# Shaping a minibinder against CbiX

The target is the cobalamin biosynthesis protein CbiX, or a domain of it: MAAPYIILLAHGSRDPQWKVPFERLHEQLSARHENVALAYWELTEPSLEQIVASVQAQGVTHCKVLPLFFSQGKHLREDLPAQIESLEQRHGLTLELLPPVGEHPSFAGFMELLISELISKEVAVP

The starting binder is a helical design of 83 residues: GISIPELIEEVREFIEDVEDNFDKDDSESIKAQAKRALGKVRNYIRRLRRVYPSASPEEKKKIESLLFQLSLMKWFFEELINQ

The predicted pose of the binder on its target:
């Protein structure tokens, strides 16, 4: 086990177009990393629980959960930690909740590189 | 005019509001909501970049964090609009 298993956690929506940007991001990351999954907190499959069960079945005992959020917001500061604790208890594994990607200093350099490339492509398009 | 600390706080509040309320109880399409939000995002990016050279070291760290958050929002809203 060379690298930790990472679960990217996004908001869900009843609008199916919502997930398209997250799926594209996950595809780009999975081209370079084997231990990266995408889950949705609500309303959209695969749910966080579905992904947790899948990785637990692979023998994974410790995952890092990276919320793909701009910031935590008031609702997410309380509800997400409680849901994480419940999943840990029910599935018997450790889920380390990371700060949201928008606020996580460890990931800022990587995300800025990716975002800058996307912004540069938009500006360069004739 | 608005001071650098006031702009930082205004942007922080905007980002939290979008995170908490985007696509929650609005019957308007995601594309329409994204277009409105993107206009504000672009404006804030421009204003933060303009003040960045004159900001204190501590203010610069906060501005860098906000610019990263806004850039992520910009990417995401542009993806929604183009789909």
């Amino acid at each position: 086990m060379a690298a930790p298993y990472i679960i990217l956690l996004a908001h869900g929506s009843r609008d199916p177009q919502w997930k398209v940007p997250f799926e594209r991001l996950h595809e780009q990351l999975s081209a370079r990393h084997e231990n990266v999954a995408l889950a949705y907190w609500e309303l959209t499959e695969p749910s966080l629980e579905q992904i947790v069960a899948s990785v637990q079945a692979q023998g994974v005992t410790h995952c890092k959960v990276l919320p793909l959020f701009f910031s935590q917001g008031k609702h997410l500061r309380e509800d997400l930690p409680a849901q994480i604790e419940s999943l840990e208890q029910r599935h018997g594994l450790t889920l380390e909740l990371l700060p949201p990607v928008g606020e996580h200093p460890s990931f800022a350099g990587f995300m800025e590189l990716l975002i800058s490339e996307l912004i540069s492509k938009e500006v360069a398009v004739p | 005019g608005i001071s650098i600390p006031e702009l930082i706080e205004e942007v922080r509040e905007f980002i939290e509001d979008v995170e908490d309320n985007f696509d929650k109880d609005d019957s308007e399409s995601i594309k329409a909501q994204a277009k409105r939000a993107l206009g504000k995002v672009r404006n804030y990016i421009r204003r933060l970049r303009r003040v960045y050279p004159s900001a204190s070291p501590e203010e610069k760290k906060k501005i860098e964090s906000l610019l990263f958050q806004l850039s992520l929002m910009k990417w995401f809203f542009e993806e929604l609009i183009n789909q």

The target site combines a polar loop (H11 to D15), a largely nonpolar patch (W18, P21, F22 and the loop around F70), and a stretch running from V101 into a helix bearing F107, M111, I115, L118 and I119.

All structures and outcomes here are computed, not measured, and real binding may differ.

Each round makes substitutions in the current lead, the best binder so far, and they carry forward only if the variant improves on it. Residues belong to the binder unless marked as the target's.

## The binder's helices and loops

Q: Round 1 changes the starting design by R42K/L70F. How does predicted affinity compare?

A: It is roughly unchanged, so the start remains the lead. Neither design is placed reliably on the target, leaving no contacts to interpret.

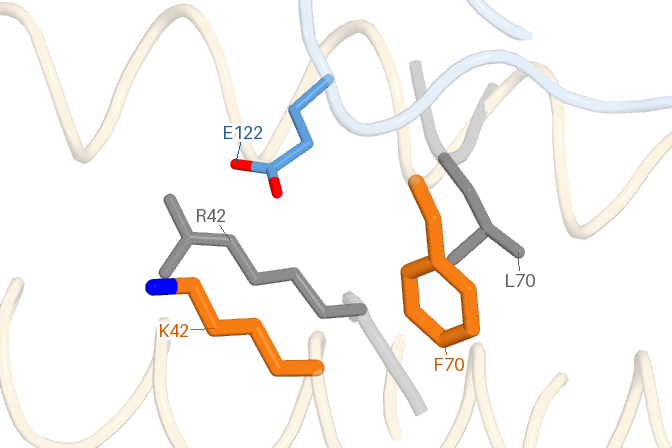
R42K/L70F with target E122; close-ups show old side chains in gray, new ones in orange and target residues in blue. Throughout, dashed lines are the polar contacts of just the one model drawn; the text follows the consensus of the predictions, so the two can differ.

Q: In round 2, can F68Y/L80I out-bind the current lead?

A: No, a tie is predicted. Both helix 3 substitutions are conservative, and the binder still has no settled position.

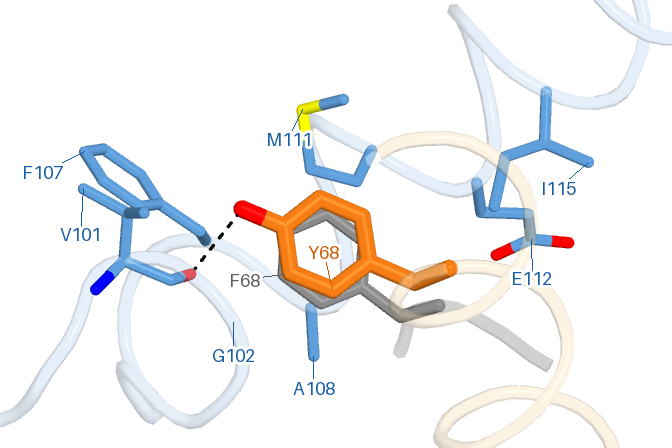
F68Y with target V101, F107, M111 and I115.

Q: In round 3, is binding diminished by E19D/L80F?

A: No, it is predicted to be enhanced, and this becomes the lead. A defined complex emerges. In helix 1, D19 hydrogen-bonds to target S71 and the backbone of target F70 and S71, while its own backbone bonds to target H11. In helix 3, F80 rests against target Q17 and W18. The short carboxylate may suit the loop and the ring may suit the tryptophan, but their effects cannot be separated.

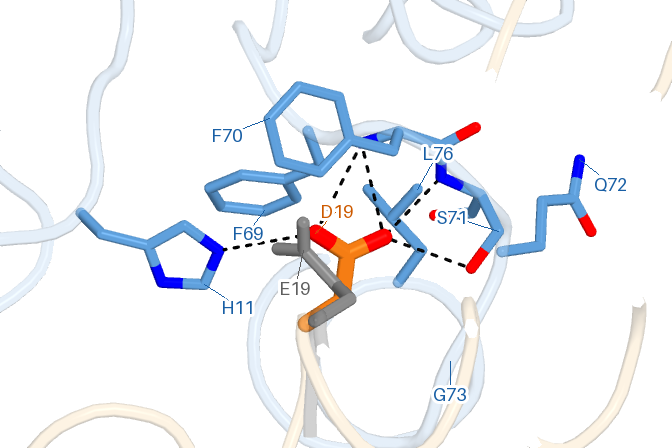
E19D with target H11, F70 and S71.

Q: Round 4 brings F22L/E64H/S65K. What happens to affinity?

A: Predicted affinity is higher, and all three carry forward. Loop residue L22 touches target W18, as F22 does. Two previously unengaged helix 3 positions join in: H64 meets target M111, and the positive K65 forms a salt bridge with target E103. Elsewhere, R49 reaches target I119 and Q69 bonds to the backbone of target F70. The broader interface plausibly explains the gain.

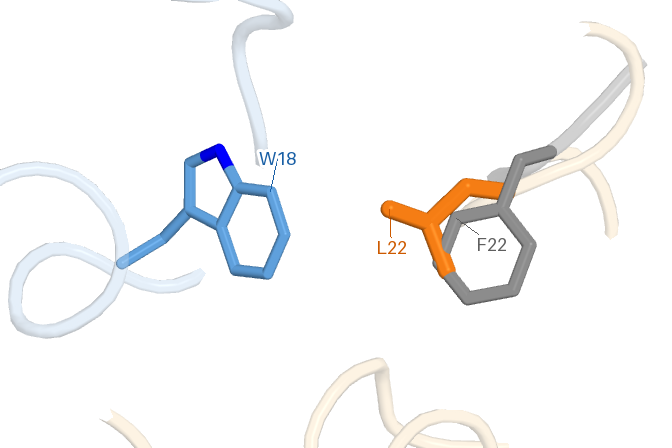
F22L with target W18.

Q: In round 5, can R42Q/Q83R bind more tightly than the current lead?

A: No, it is predicted to fall short. In the lead, R42 has no lasting partner, while the terminal Q83 hydrogen-bonds to the backbone of target Q17 and touches target V20. The variant cannot be placed reliably, so the cause stays open.

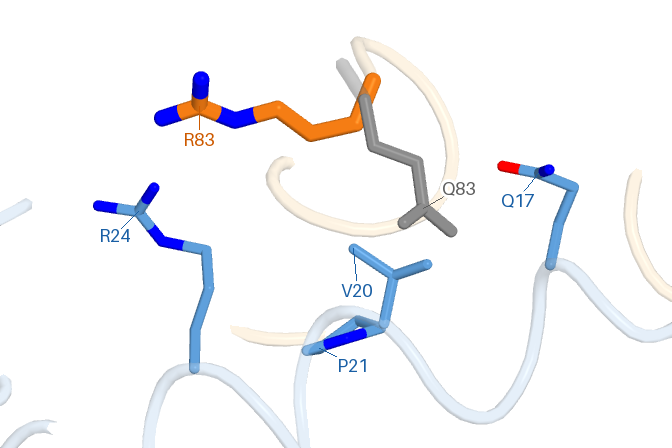
Q83R with target Q17, V20, P21 and R24.

Q: In round 6, does D23G/F76L weaken binding?

A: No, modelled binding strengthens, making this the lead. Where D23 bonds to target S13 and R14, G23 bonds through its backbone to target S13. L76 keeps the phenylalanine's contacts with target P21, F22 and F70, but not W18. Some other packing goes, including R49 against target I119, while V18 meets target F70, and K24 and I30 gain hydrogen bonds to target G12 and D15, respectively. A more flexible loop and a smaller side chain may let the binder settle better.

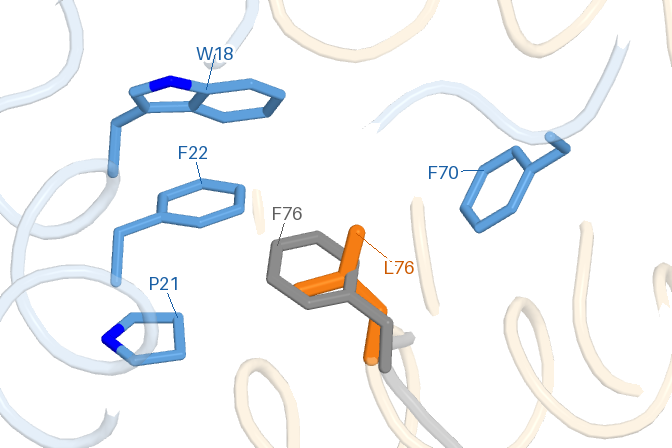
F76L with target W18, P21, F22 and F70.

## Facing the target's F70 loop and F107 helix

Q: Suppose round 7 adds I15R/F68Y/F80Y. How does affinity compare?

A: It is predicted to be lower. R15 hydrogen-bonds to target S71, which I15 only grazes. Y68 bonds to the backbone of target V101 but leaves target F110, and Y80 bonds to target D15 but leaves target P21. Meanwhile G23, K24 and I30 lose their hydrogen bonds to the target's polar loop, a cost the new bonds apparently do not repay.

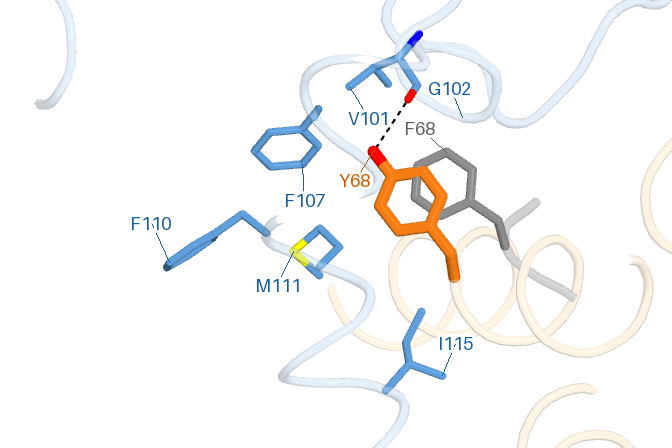
F68Y with target V101, F107, F110 and M111.

Q: In round 8, can I15L/F68L out-bind the current lead?

A: No, it falls far short in the prediction. Position 15 stays marginal. F68 nestles among target G102, F107, F110 and M111, whereas L68 reaches only target A108. The binder shifts, and G23 and K24 lose their bonds to the polar loop. Leucine may be too small to replace the ring.

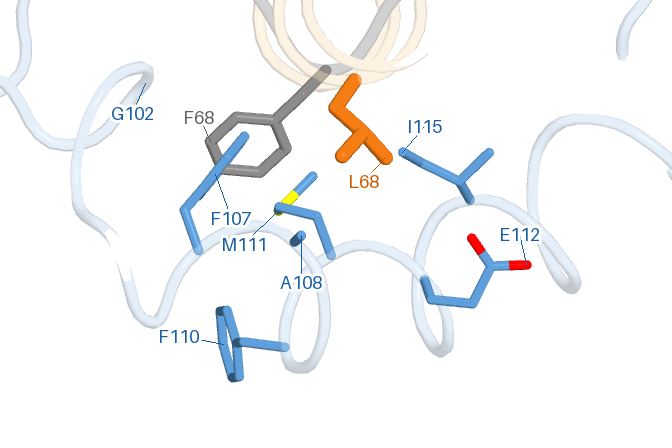
F68L with target G102, F107, A108 and M111.

Q: In round 9, is binding diminished by I15H/M73F?

A: Yes, predicted binding drops. H15 merely brushes target S71, and F73 lies against target F70, as M73 does. The losses are nearby: E16 gives up target G73 and a salt bridge with target R77, and V18 leaves target F70. The new rings may disturb how helix 1 sits.

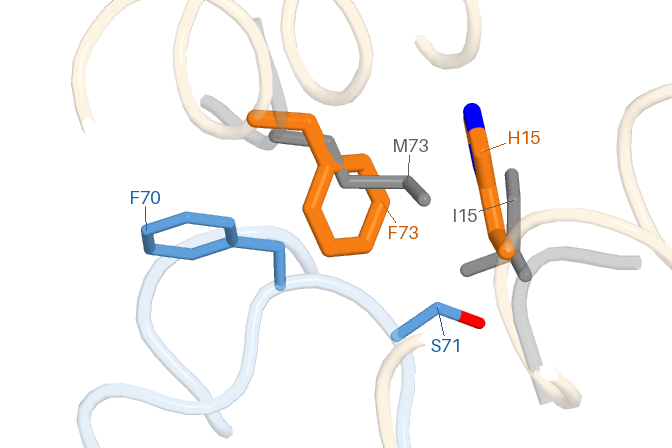
I15H/M73F with target F70 and S71.

Q: Round 10 introduces I15M/F68M. Where does affinity stand against the current lead?

A: It is predicted to be far lower. M15 hardly reaches the target, and M68 holds none of the ring's contacts. The binder moves, and G23, K24 and I30 lose hydrogen bonds to the polar loop. A flexible nonpolar chain seems a poor stand-in for a flat aromatic surface.

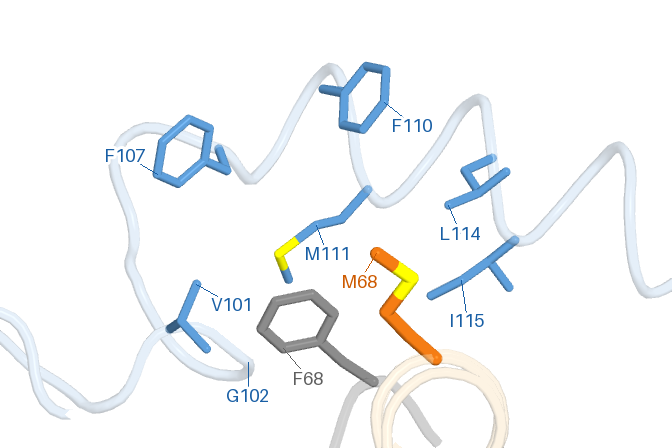
F68M with target G102, F107, F110 and M111.

## Across the target's nonpolar surfaces

Q: In round 11, can I30H/L72W/L76Y/Q83N beat the current lead?

A: No, it is expected to bind less well. H30 hydrogen-bonds to target D15 and W18, W72 trades target V101 for target F22, L25 and L68, and Y76 adds a bond to the backbone of target W18. N83 moves from target Q17 and V20 to target R24. The binder shifts, however, costing E16 its salt bridge and D19 its bond to the backbone of target S71. The added bulk may displace helix 1.

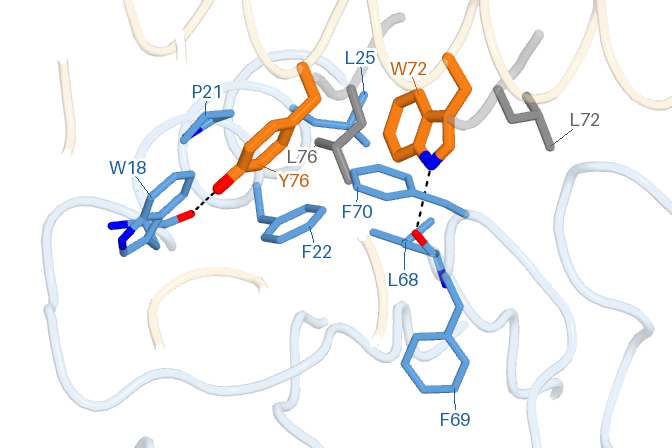
L72W/L76Y with target W18, F22, L25, L68 and F70.

Q: In round 12, does I45R/R49L reduce binding?

A: No, computed binding improves, and both are kept. Neither old helix 2 residue holds a steady contact in the lead. R45 just grazes target L118, while L49 settles against target I115 and L118. Leucine probably suits this greasy surface better than a charged arginine does.

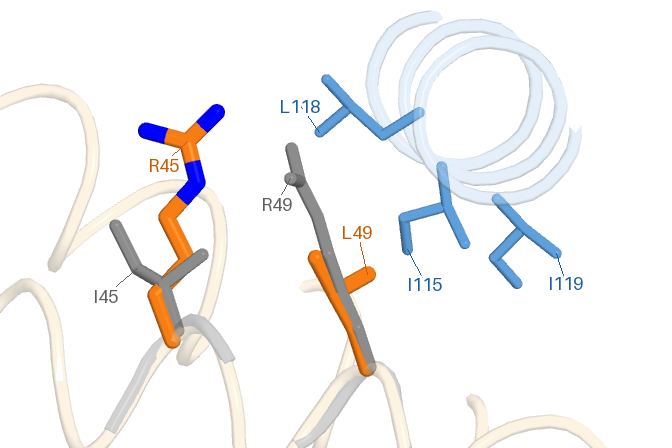
I45R/R49L with target I115, L118 and I119, the old binder laid onto the new pose.

Q: Imagine the current lead with L22F/L76I for round 13. How does affinity compare?

A: Predicted affinity is much lower. F22 still meets target W18, and I76 still meets target P21, F22 and F70, so these local contacts do not explain the drop. Farther away, I30 leaves target Q17 and L49 leaves target I115 and L118, suggesting that side-chain shape affects the wider fit.

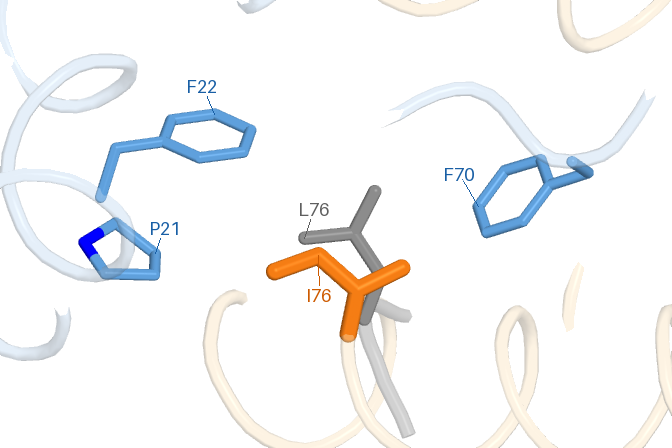
L76I with target P21, F22 and F70.

Q: In round 14, can K24N/F68I out-bind the current lead?

A: No, it is predicted to fall far short. In the lead, K24 bonds to the backbone of target G12, pairs with target E42 and touches target L43, while F68 lies against target G102, F107 and M111. The variant has no dependable placement. Losing the long positive side chain, the ring, or both could be responsible.

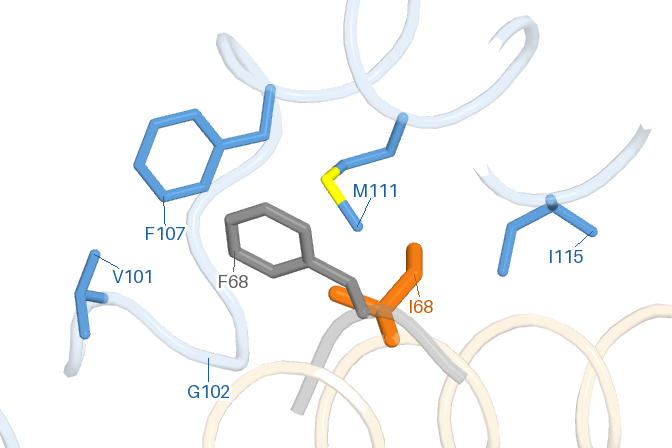
F68I with target G102, F107 and M111.

## The polar loop and the surrounding interface

Q: In round 15, is binding diminished by D17W/K24R/I30L/E78N?

A: No, it is enhanced in the prediction, and all four carry forward. R24 keeps the lysine's contacts with target G12 and L43, exchanging the salt bridge to target E42 for a hydrogen bond and packing with target H11. L30, like I30, engages target D15, Q17 and W18. Positions 17 and 78 stay unengaged. Among other changes, L49 moves from target I115 to I119. Arginine's broad, hydrogen-bonding tip may help, though no substitution is isolated.

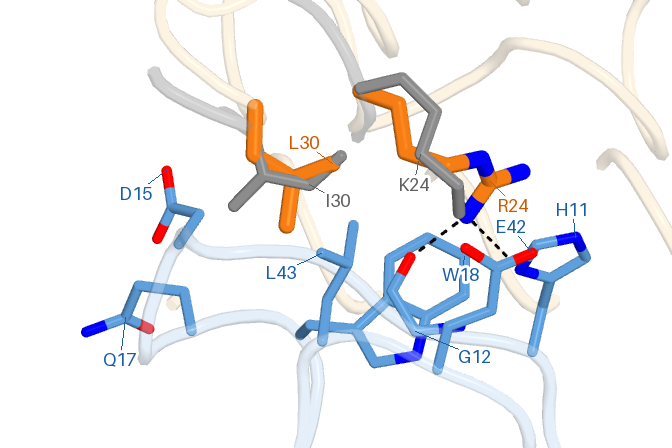
K24R/I30L with target H11, G12, D15, W18, E42 and L43.

Q: Round 16 applies E16S/L76Q/E79T/F80L. What becomes of affinity?

A: Modelled affinity falls. S16 only skims target G73, where E16 packs, and T79 lacks the salt bridge that E79 makes with target R24. Q76 and L80 keep the same neighbours, but one puts a polar amide against target P21, F22 and F70, and the other removes a ring beside target W18. L30 also loses its bond to target D15. Any of these could contribute.

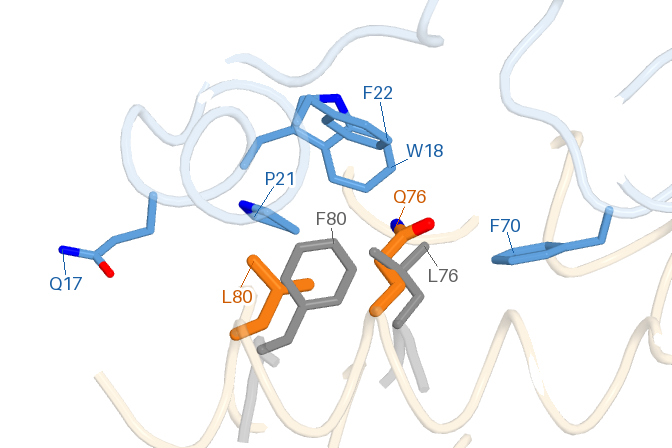
L76Q/F80L with target W18, P21, F22 and F70.

Q: In round 17, can G23S/L72F bind better than the current lead?

A: No, predicted binding is far weaker. S23 adds a bond to the backbone of target G12, and F72 adds target L68 and F69 to the leucine's partners, target F70 and V101. Yet D19 loses its hydrogen bonds to target S71, and I15 leaves target F70. As in round 11, a bulky residue at 72 may crowd this target loop.

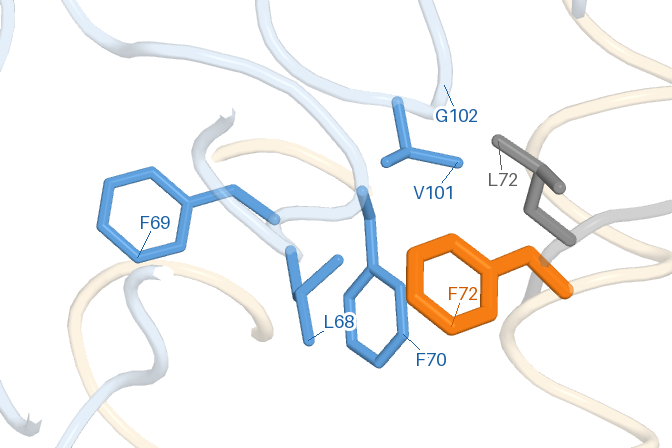
L72F with target L68, F69, F70 and V101.

Q: In round 18, does R45G/L67M weaken binding?

A: No, predicted binding is about the same, and the lead stands. G45 gives up a glancing contact with target L118, and M67 meets target I115 just as L67 does. This suggests that the gain in round 12 owes more to L49 than to R45.

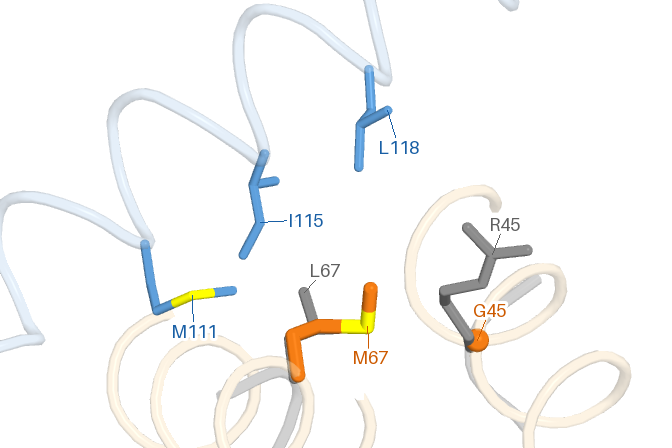
R45G/L67M with target M111, I115 and L118.

Q: Round 19 makes L30I/Q83R. How does affinity compare with the current lead's?

A: It is predicted to be lower. I30 keeps target D15 and W18 but loses target Q17. R83 leaves target V20 and only brushes target Q17 and R24. The binder's own R24 parts from target L43, and L49 from target I119. Although L22 regains target W18, these losses may add up.

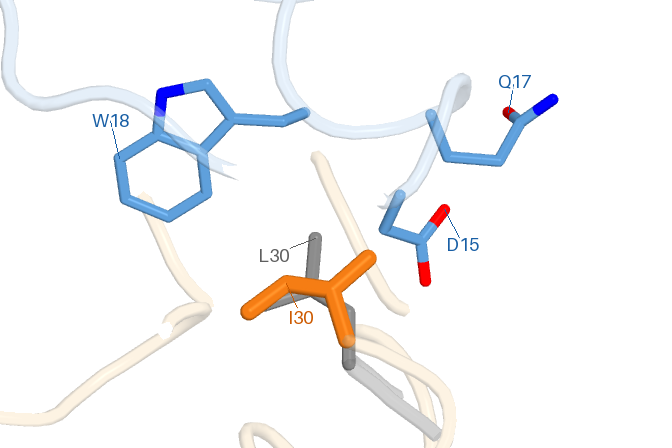
L30I with target D15, Q17 and W18.

## The whole interface

The best design is the round 15 lead, predicted to bind far better than the start, with a confidently modelled interface. It carries D17W/E19D/F22L/D23G/K24R/I30L/I45R/R49L/E64H/S65K/F76L/E78N/L80F.

Its sequence is: GISIPELIEEVREFIEWVDDNLGRDDSESLKAQAKRALGKVRNYRRRLLRVYPSASPEEKKKIHKLLFQLSLMKWLFNEFINQ

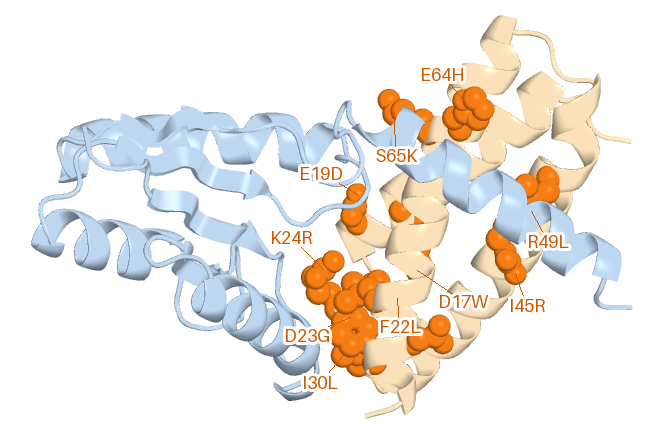
The final complex, with the target pale blue, the binder pale orange and side chains that differ from the start as orange spheres.

## What CbiX wants from a binder

Every round changes several residues, so preferences at single positions are inferences. The predictions favor a nonpolar face on helix 3: phenylalanine at 68 against target G102, F107 and M111, leucines at 72 and 76 around target F70, and phenylalanine at 80 against target W18 and P21. Leucine at 49 extends the packing to target L118 and I119.

They also favor well-placed polar groups: aspartate at 19 for target F70 and S71, and glycine at 23, arginine at 24 and leucine at 30 along the target's polar loop, where 23 and 30 bond through their backbones. K65 and E79 complement the charges of target E103 and R24.

The predictions disfavor variants with a nonaromatic residue at 68, a large ring at 72, isoleucine or a polar residue at 76, or arginine at 83. Above all, they favor preserving the hydrogen bonds to the target's loops over adding contacts at their expense.